The target is a phage tail protein from Novosphingobium.

Target sequence: MAFAGASGKAIYVSQNSPLPVTSNACPAIPLSGTTSANLIAGPYTPIIGRSAILTLSGDWSGMVQLSRSTDGGGTRQPITLGGAPWALFSTNCCESVWDESDAAARLYLEITLTSGTLTYRLSQ

Starting nanobody (VHH), numbered sequentially along the chain: QVQLVESGGGLVQAGGSLRLSCAASGFDLSYYNTAWYRQAPGKEREWVAAIQKTGRFKKYADSVKGRFTISRDNAKNTVYLQMNSLKPEDTAVYYCYVESTPDYWGQGTQVTVSA

Predicted complex (target, then binder):
């Protein structure tokens, strides 16, 4: 549910019980699709303070790298963790991959396929 | 202005434990991913462990998995490396690293593990 409260139950929005979240409380629109070719999927606009979950499925070979831009997509950088590679996959997964804290950031999946068909979903 | 101060290094026998600390001043670590690197004599500096700014995601080099634990206490503006089951191969200068622009390195703390 897009507006489930902290306890998972529905919350009525009123003057006496406003939404408990900021302007970024709505679920981000998932970044999803299916491809048999190389693809840079995105931008994905993350919700600050929630983990992004990456689901990869299908019968495919190649690499999927989560990357990040803070300049509107002009440059993208592979996500690292303390200088080490991070969020780089060569197999199917369903994993929490990133917590974003910069409202300017946009996320991308950089997909390089050697064979097959990949189905992907980045969501929060 | 910006300062990273590592501490907790020293001499320890194989099988022993040490806890390294990296205290930051002049900026707030809670905005940045951090890591520990190490450099043995005559070798290139190598990544050891990393932790996301919120503490949620951690990664370890294969050589230290199961023995080392990275952690952070943002209220104390400090990152830690708990090193257990130390081996002579862990002997190195250990550096604190902050993944920012520009990135920052501490001055290093020596860890020596004797047989």
């Amino acid at each position: 549910m897009a507006f489930a409260g902290a306890s998972g139950k529905a919350i009525y929005v009123s003057q006496n019980s406003p939404l408990p979240v900021t302007s970024n409380a709505c679920p981000a629109i998932p970044l999803s699709g299916t491809t048999s070719a190389n693809l840079i999927a995105g931008p994905y606009t993350p919700i600050i303070g929630r983990s992004a979950i990456l689901t990869l499925s299908g019968d495919w070979s190649g690499m999927v790298q989560l990357s990040r831009s803070t300049d509107g997509g002009g440059t993208r950088q592979p996500i690292t963790l303390g200088g080490a590679p991070w969020a780089l996959f060569s197999t199917n997964c369903c994993e929490s991959v990133w917590d974003e804290s910069d409202a300017a950031a946009r996320l991308y999946l950089e997909i390089t396929l050697t064979s097959g068909t990949l189905t992907y979903r980045l969501s929060q | 202005q910006v300062q990273l101060v590592e501490s907790g290094g020293g001499l320890v026998q194989a099988g022993g434990s040490l806890r390294l600390s990296c205290a930051a001043s002049g900026f707030d670590l809670s905005y940045y991913n951090t890591a520990w690197y190490r450099q043995a004599p005559g070798k290139e500096r190598e990544w050891v462990a990393a932790i996301q700014k919120t503490g949620r995601f951690k990664k370890y080099a294969d050589s230290v998995k199961g023995r080392f634990t990275i952690s952070r206490d943002n209220a104390k503006n400090t990152v830690y490396l708990q090193m257990n089951s130390l081996k002579p191969e862990d002997t190195a200068v250990y550096y604190c690293y902050v993944e920012s622009t520009p990135d920052y390195w501490g001055q290093g703390t020596q860890v020596t593990v004797s047989a």

All structures and binding changes described here are computed predictions, not measurements.

Should E99Q be made in CDR3 of the starting design, recognition of the target is predicted to stay about the same. The binder's E99 hydrogen-bonds to the target's T80 and to the backbone of G82 and G83. Glutamine loses the bond to G83 but keeps the others and still rests against G82, which suggests that a neutral polar group of the same length can do the job. The starting design remains the incumbent, the best design so far.

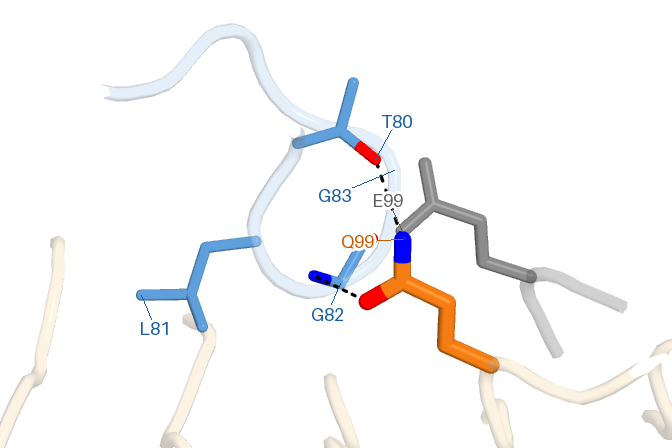
E99Q beside the target's T80, G82 and G83, with the old side chain in gray, the new one in orange and target residues in blue. These views use one predicted model apiece and draw its polar contacts as dashes; the description keeps to bonds found in a majority of the models.

What K53L in CDR2 produces is tighter predicted binding. The lysine hydrogen-bonds to the target's S101, which leucine only grazes. The gains appear nearby: the binder's N33 bonds to the backbone of target T80, while its Q52 and T54 settle against target W98 and D99, respectively. Replacing a long, flexible, charged side chain may let the loop sit more snugly. K53L is carried forward.

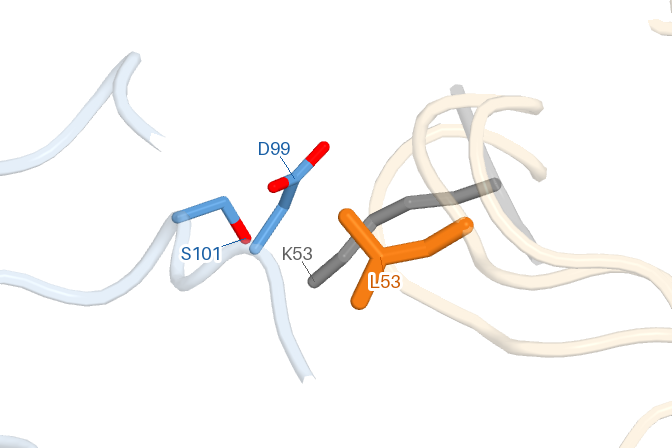
K53L with the target's D99 and S101.

The T54L candidate, changed at the next CDR2 position, is predicted to bind more strongly than the incumbent. Threonine hydrogen-bonds to the target's D99, whereas leucine gives up that bond and lies across both D99 and S101. The backbone of binder S30 also gains a bond to S101, and binder L53 reaches the target's W98. Broader surface contact seems to outweigh the lost polar bond. The incumbent now carries K53L+T54L.

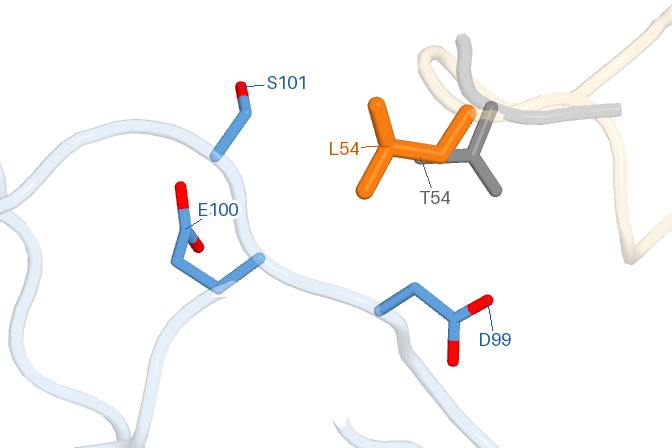
T54L with the target's D99, E100 and S101.

Should L54I+Y97S be made, in CDR2 and CDR3, predicted recognition deteriorates sharply. In the incumbent, L54 covers the target's D99 and S101, and Y97 lies against the target's G82. The candidate yields no reliable bound structure, so its contacts cannot be read. Isoleucine branches closer to the backbone and serine removes an aromatic ring, but the effects cannot be separated. Neither mutation is kept.

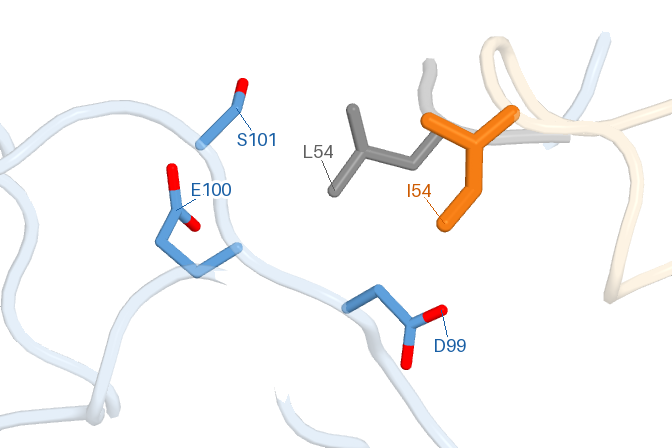
L54I, one mutation of the pair, with the target's D99, E100 and S101.

What F57L+Y97W produces is much weaker predicted binding. The binder's F57, in CDR2, spans a target patch made of W86, the strand residues S96, V97 and W98, and D99. Leucine offers that patch less surface, while tryptophan puts a larger ring where Y97 meets target G82. Either could disturb the fit, but the candidate cannot be placed on the target with confidence, and the incumbent stands.

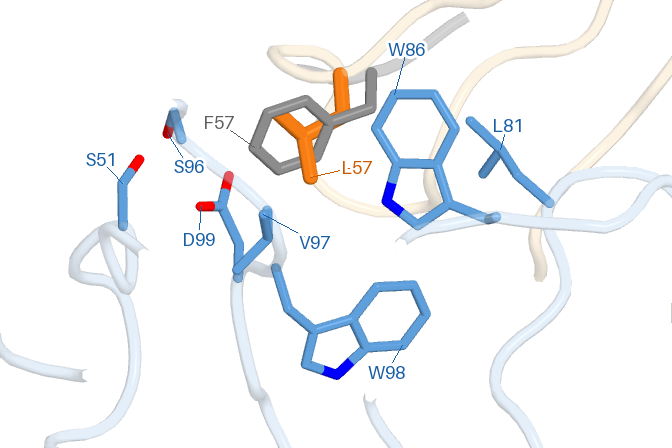
F57L with the target's W86 and S96 through D99.

The K58P+Y97D candidate is predicted to bind far less strongly than the incumbent. K58, in CDR2, only brushes the target's L81 and W86, though proline could still distort the binder's backbone there. Aspartate replaces the ring lying on target G82 with a short, charged group. No dependable complex emerges, and this pair alone cannot show which change matters. Both are dropped.

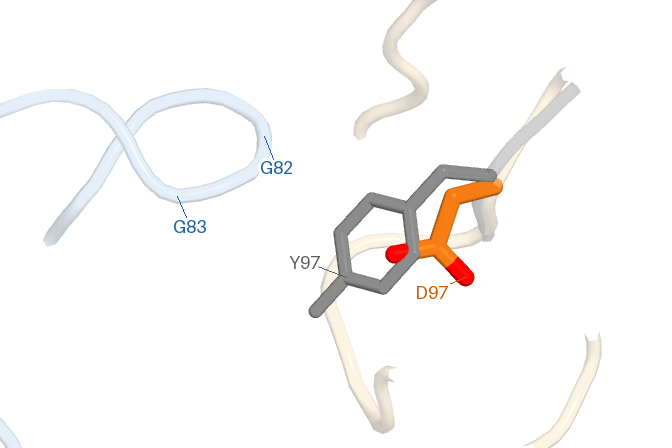
Y97D near the target's G82 and G83, with the variant overlaid on the earlier design's pose.

Should F57I be made alone, recognition is predicted to deteriorate. Isoleucine touches the same target residues as phenylalanine, W86 and S96 through D99, and the binder's R56 and K59 gain contacts with target G49 and W86, respectively. However, binder N33 and L53 leave the target's W98, and binder S30 loses its bond to S101. In this background, the smaller side chain may shift how the neighboring loops sit. The incumbent keeps F57.

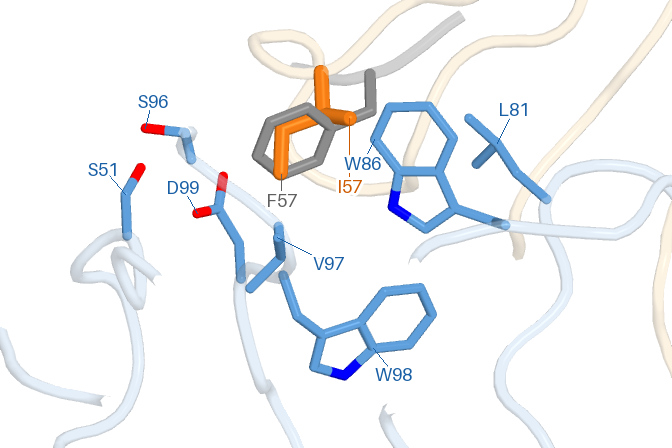
F57I with the target's L81, W86 and S96 through D99.

What Q52S in CDR2 produces is essentially unaltered predicted binding. Glutamine lies against the target's L81 and W98 and bonds to the backbone of D99, while serine scarcely reaches L81 and D99. The binder's N33 also loses its hold on target T80 and W98. In exchange, binder L53 meets D99, K59 meets W86, and the backbone bond to target S101 passes from S30 to Y31. The losses and gains appear to cancel, and the incumbent is unchanged.

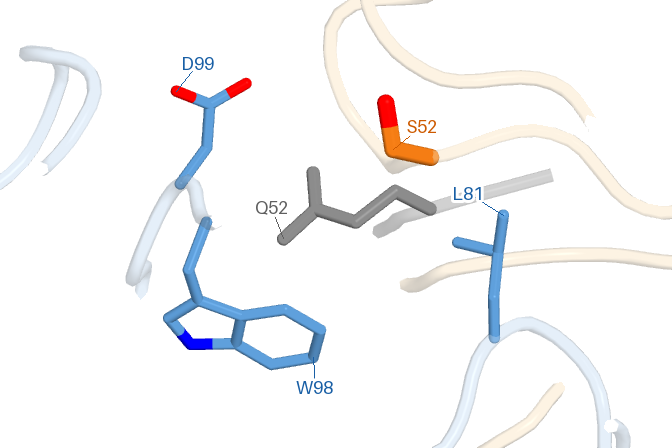
Q52S with the target's L81, W98 and D99.

The L53R candidate is predicted to bind less strongly than the incumbent. Arginine forms a salt bridge with the target's D99 and stays against S101, but abandons leucine's contact with W98. The binder's N33 loses target T80 and W98, and its S30 loses S101, although K59 gains W86. A salt bridge near solvent is often worth little, and here it apparently fails to repay the lost contacts. L53 stays.

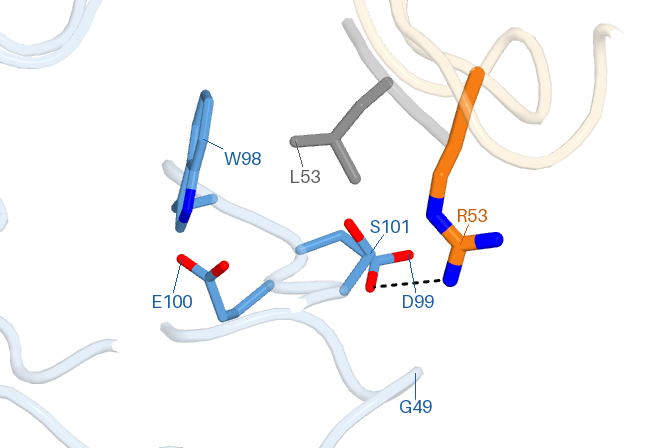
L53R with the target's W98, D99 and S101.

Should A50Q+K59F be made in CDR2, predicted recognition falls steeply. The binder's small A50 sits against the target's L81, and K59 hydrogen-bonds to the backbone of target P85. Glutamine may crowd L81, and phenylalanine's side chain cannot make a hydrogen bond like lysine's. Without a credible bound model or either single mutation, both explanations remain guesses. The pair is discarded.

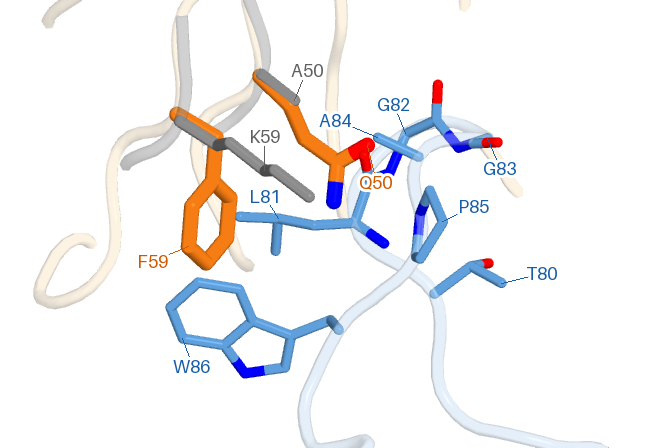
K59F and A50Q near the target's L81, P85 and W86, with the variant overlaid on the earlier design's pose.

What F57K produces is much weaker predicted binding. Lysine still touches the target's W86, S96 and V97, and adds a hydrogen bond to S96 and a salt bridge to D99. It no longer contacts W98, however, and neither do the binder's N33 and L53, while binder S30 loses target S101. This tryptophan-flanked patch seems to value nonpolar cover above new polar bonds. The incumbent stands.

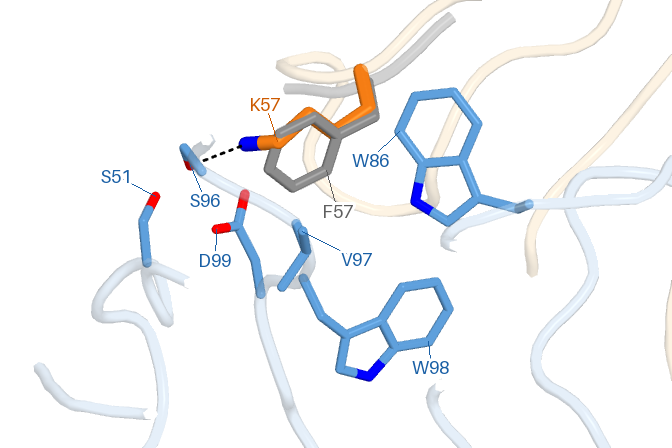
F57K with the target's W86 and S96 through D99.

The Y31M+L53R candidate is predicted to bind less strongly than the incumbent. At position 31 in CDR1, tyrosine and methionine both only skim the target's S101. Arginine repeats its earlier pattern, bridging to target D99 and leaving W98, with the same losses at the binder's S30 and N33. Since L53R alone behaves similarly, it probably accounts for the decline, and Y31M offers no evident rescue. Neither is retained.

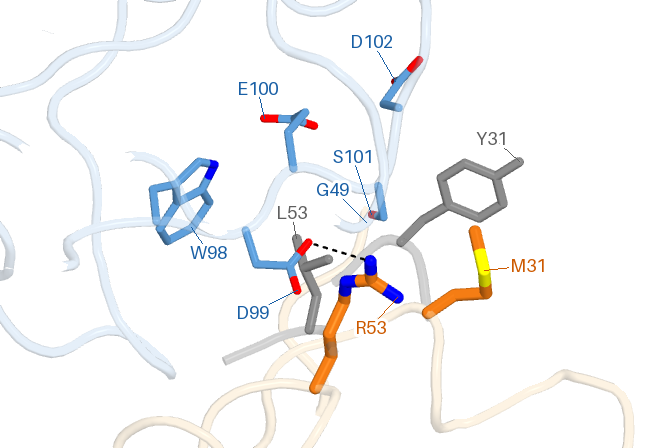
L53R and Y31M with the target's W98 through D102.

Should Y97D be made on its own, recognition is predicted to deteriorate severely. The candidate has no trustworthy bound arrangement, so this mutation would suffice to explain the result for K58P+Y97D. Glycine has no side chain, leaving the backbone of target G82 open for a flat ring to lie on. Aspartate probably provides too little cover and brings an unpaired charge close to backbone carbonyls. Y97 stays.

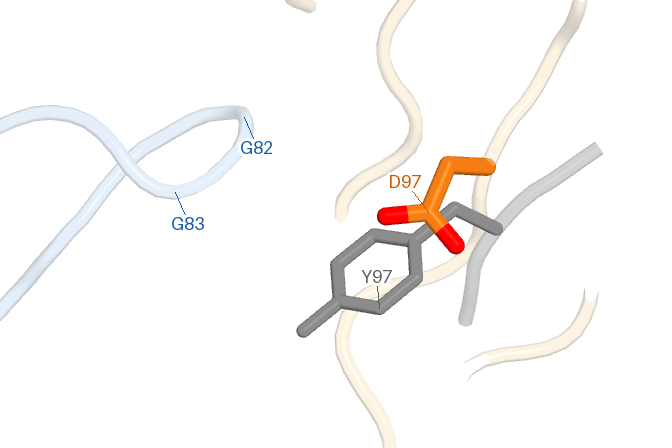
Y97D with the target's G82 and G83.

What Q52S+F57I produces is tighter predicted binding. Serine now hydrogen-bonds to the target's D99 and rests against it, while isoleucine covers W86, S96, V97 and W98 but no longer D99. Binder L53 gains D99, L54 reaches target G49, and Y31 takes over the backbone bond to S101 from S30, although binder N33 loses T80 and W98.

Alone, Q52S is about neutral and F57I is unfavorable, so the benefit belongs to the combination. Shrinking both side chains plausibly lets CDR2 settle around D99 in a way that neither change permits separately. The incumbent becomes Q52S+K53L+T54L+F57I.

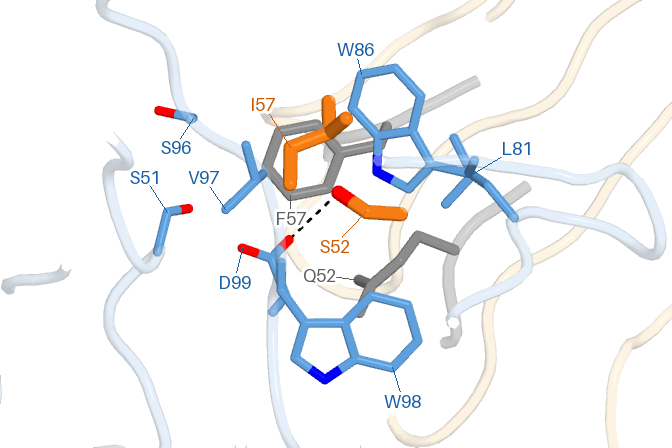
F57I and Q52S with the target's L81, W86 and S96 through D99.

The L54R candidate is predicted to bind far less strongly than the incumbent. L54 now lies against the target's G49, R50 and D99, and its backbone bonds to D99. Arginine would put a long, positively charged side chain beside the target's own R50. Repulsion or crowding is plausible, though there is no convincing model of the complex to confirm it. Leucine is retained.

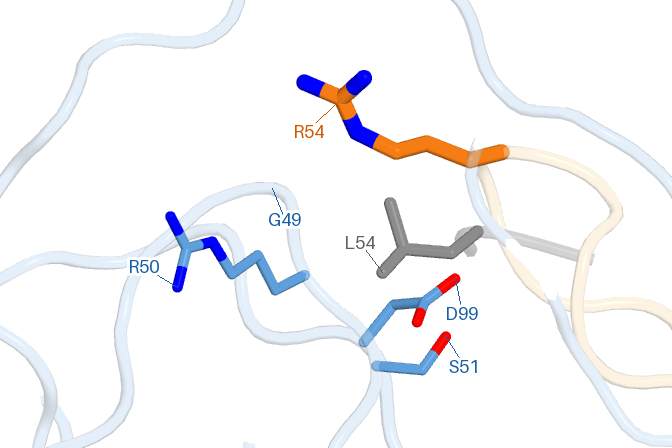
L54R with the target's G49, R50, S51 and D99.

Should L53Q+E99T be made, predicted recognition drops markedly. Glutamine contacts the target's W98 in place of D99 and S101, and binder S52 and L54 lose contact surface on D99 and G49, respectively. In CDR3, threonine still touches target G82 but makes none of glutamate's hydrogen bonds to T80, G82 and G83, presumably because it is too short. New bonds from binder N33 to the backbone of T80 and G82 do not appear to compensate. With both sites disturbed, neither mutation can be singled out, and both are dropped.

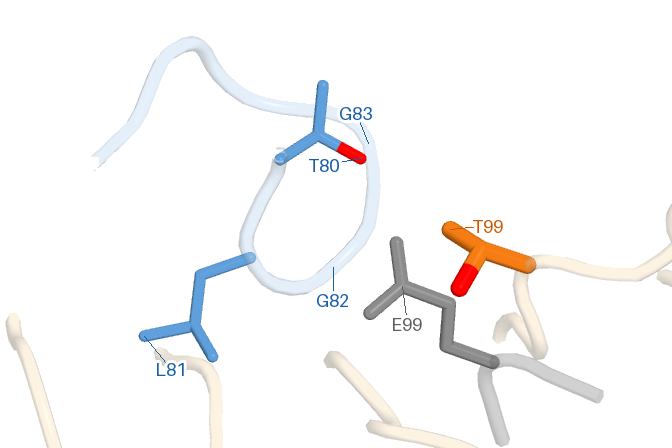
E99T, one mutation of the pair, with the target's T80 through G83.

What L53T produces is weaker predicted binding. Threonine hydrogen-bonds to the backbone of the target's D99, but gives up leucine's packing against D99 and S101. Binder I57 gains contact with D99, while Y31 and K59 lose packing on target S101 and L81, respectively. As with arginine, a new polar bond seems a poor trade for leucine's fit. The incumbent keeps L53.

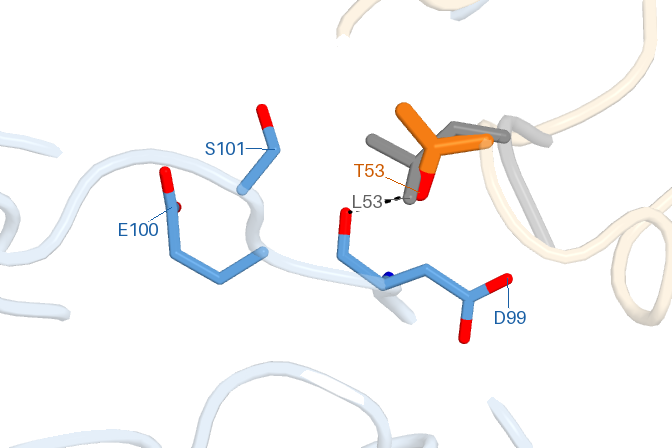
L53T with the target's D99, E100 and S101.

The T34L+I57T candidate is predicted to bind much less strongly than the incumbent. T34, in CDR1, has only marginal contact with the target's G82, whereas I57 covers target W86 and S96 through W98. Threonine makes position 57 smaller and more polar, which may suit that patch poorly, but leucine at 34 could also disturb the nanobody's own packing. The binding mode is too uncertain to tell, and neither is kept.

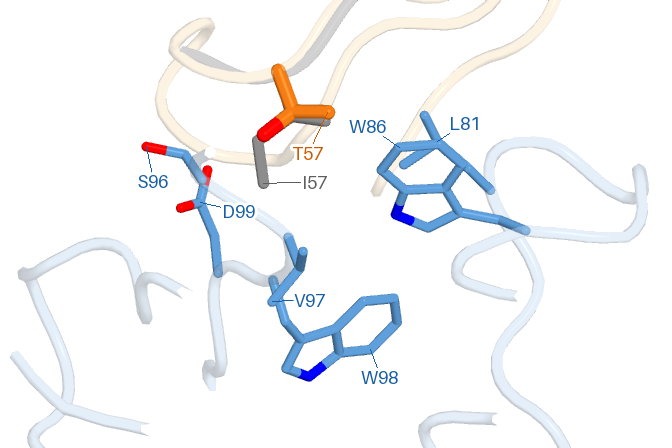
I57T near the target's W86 and S96 through W98, with the variant overlaid on the earlier design's pose.

Should L53S be made, recognition is predicted to deteriorate greatly. Leucine lies against the target's D99 and S101, while serine barely reaches D99. It is smaller than threonine and lacks the hydrogen bond that threonine makes, which may explain the larger loss. The incumbent is unchanged.

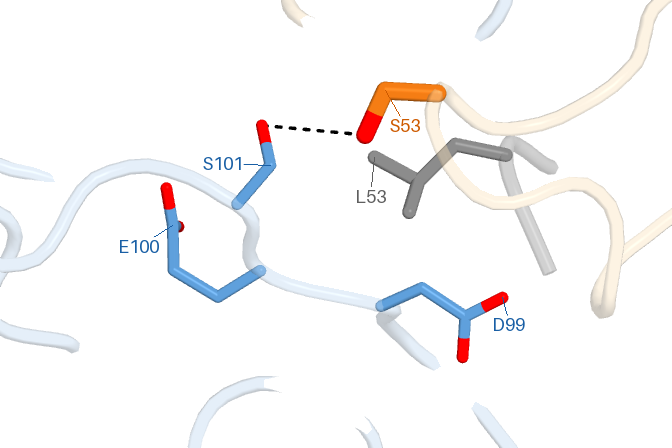
L53S with the target's D99, E100 and S101.

The best design overall carries Q52S+K53L+T54L+F57I, all in CDR2. It is predicted to bind far better than the starting nanobody, with a confidently modelled interface.

Its sequence is: QVQLVESGGGLVQAGGSLRLSCAASGFDLSYYNTAWYRQAPGKEREWVAAISLLGRIKKYADSVKGRFTISRDNAKNTVYLQMNSLKPEDTAVYYCYVESTPDYWGQGTQVTVSA

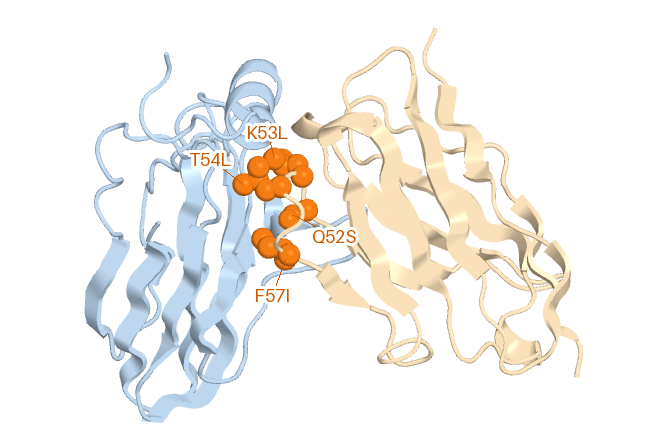
The whole final complex, with the target in pale blue, the binder in pale orange and the side chains that differ from the start as orange spheres.

The predictions favor a binder that holds two regions of this target. At the target's T80 through A84, binder Y97 lays a ring on the glycines, and position 99 supplies a long hydrogen-bonding side chain, either glutamate or glutamine. Binder N33, A35, Y37, W47, A50 and K59 also contact this stretch, though none is tested alone. At the target's W86 and S96 through S101, the predictions favor nonpolar CDR2 side chains: leucine at 53 and 54, and a bulky hydrophobic residue at 57. Positions 52 and 57 are best chosen together, since isoleucine at 57 is favored only with serine at 52, which bonds to target D99.

The predictions argue against replacing Y97, especially with aspartate, against small polar residues at 53, and against positive charge at 53, 54 or 57. The target's D99 invites a salt bridge, but the candidates that add one lose nonpolar contacts and are predicted to bind more weakly.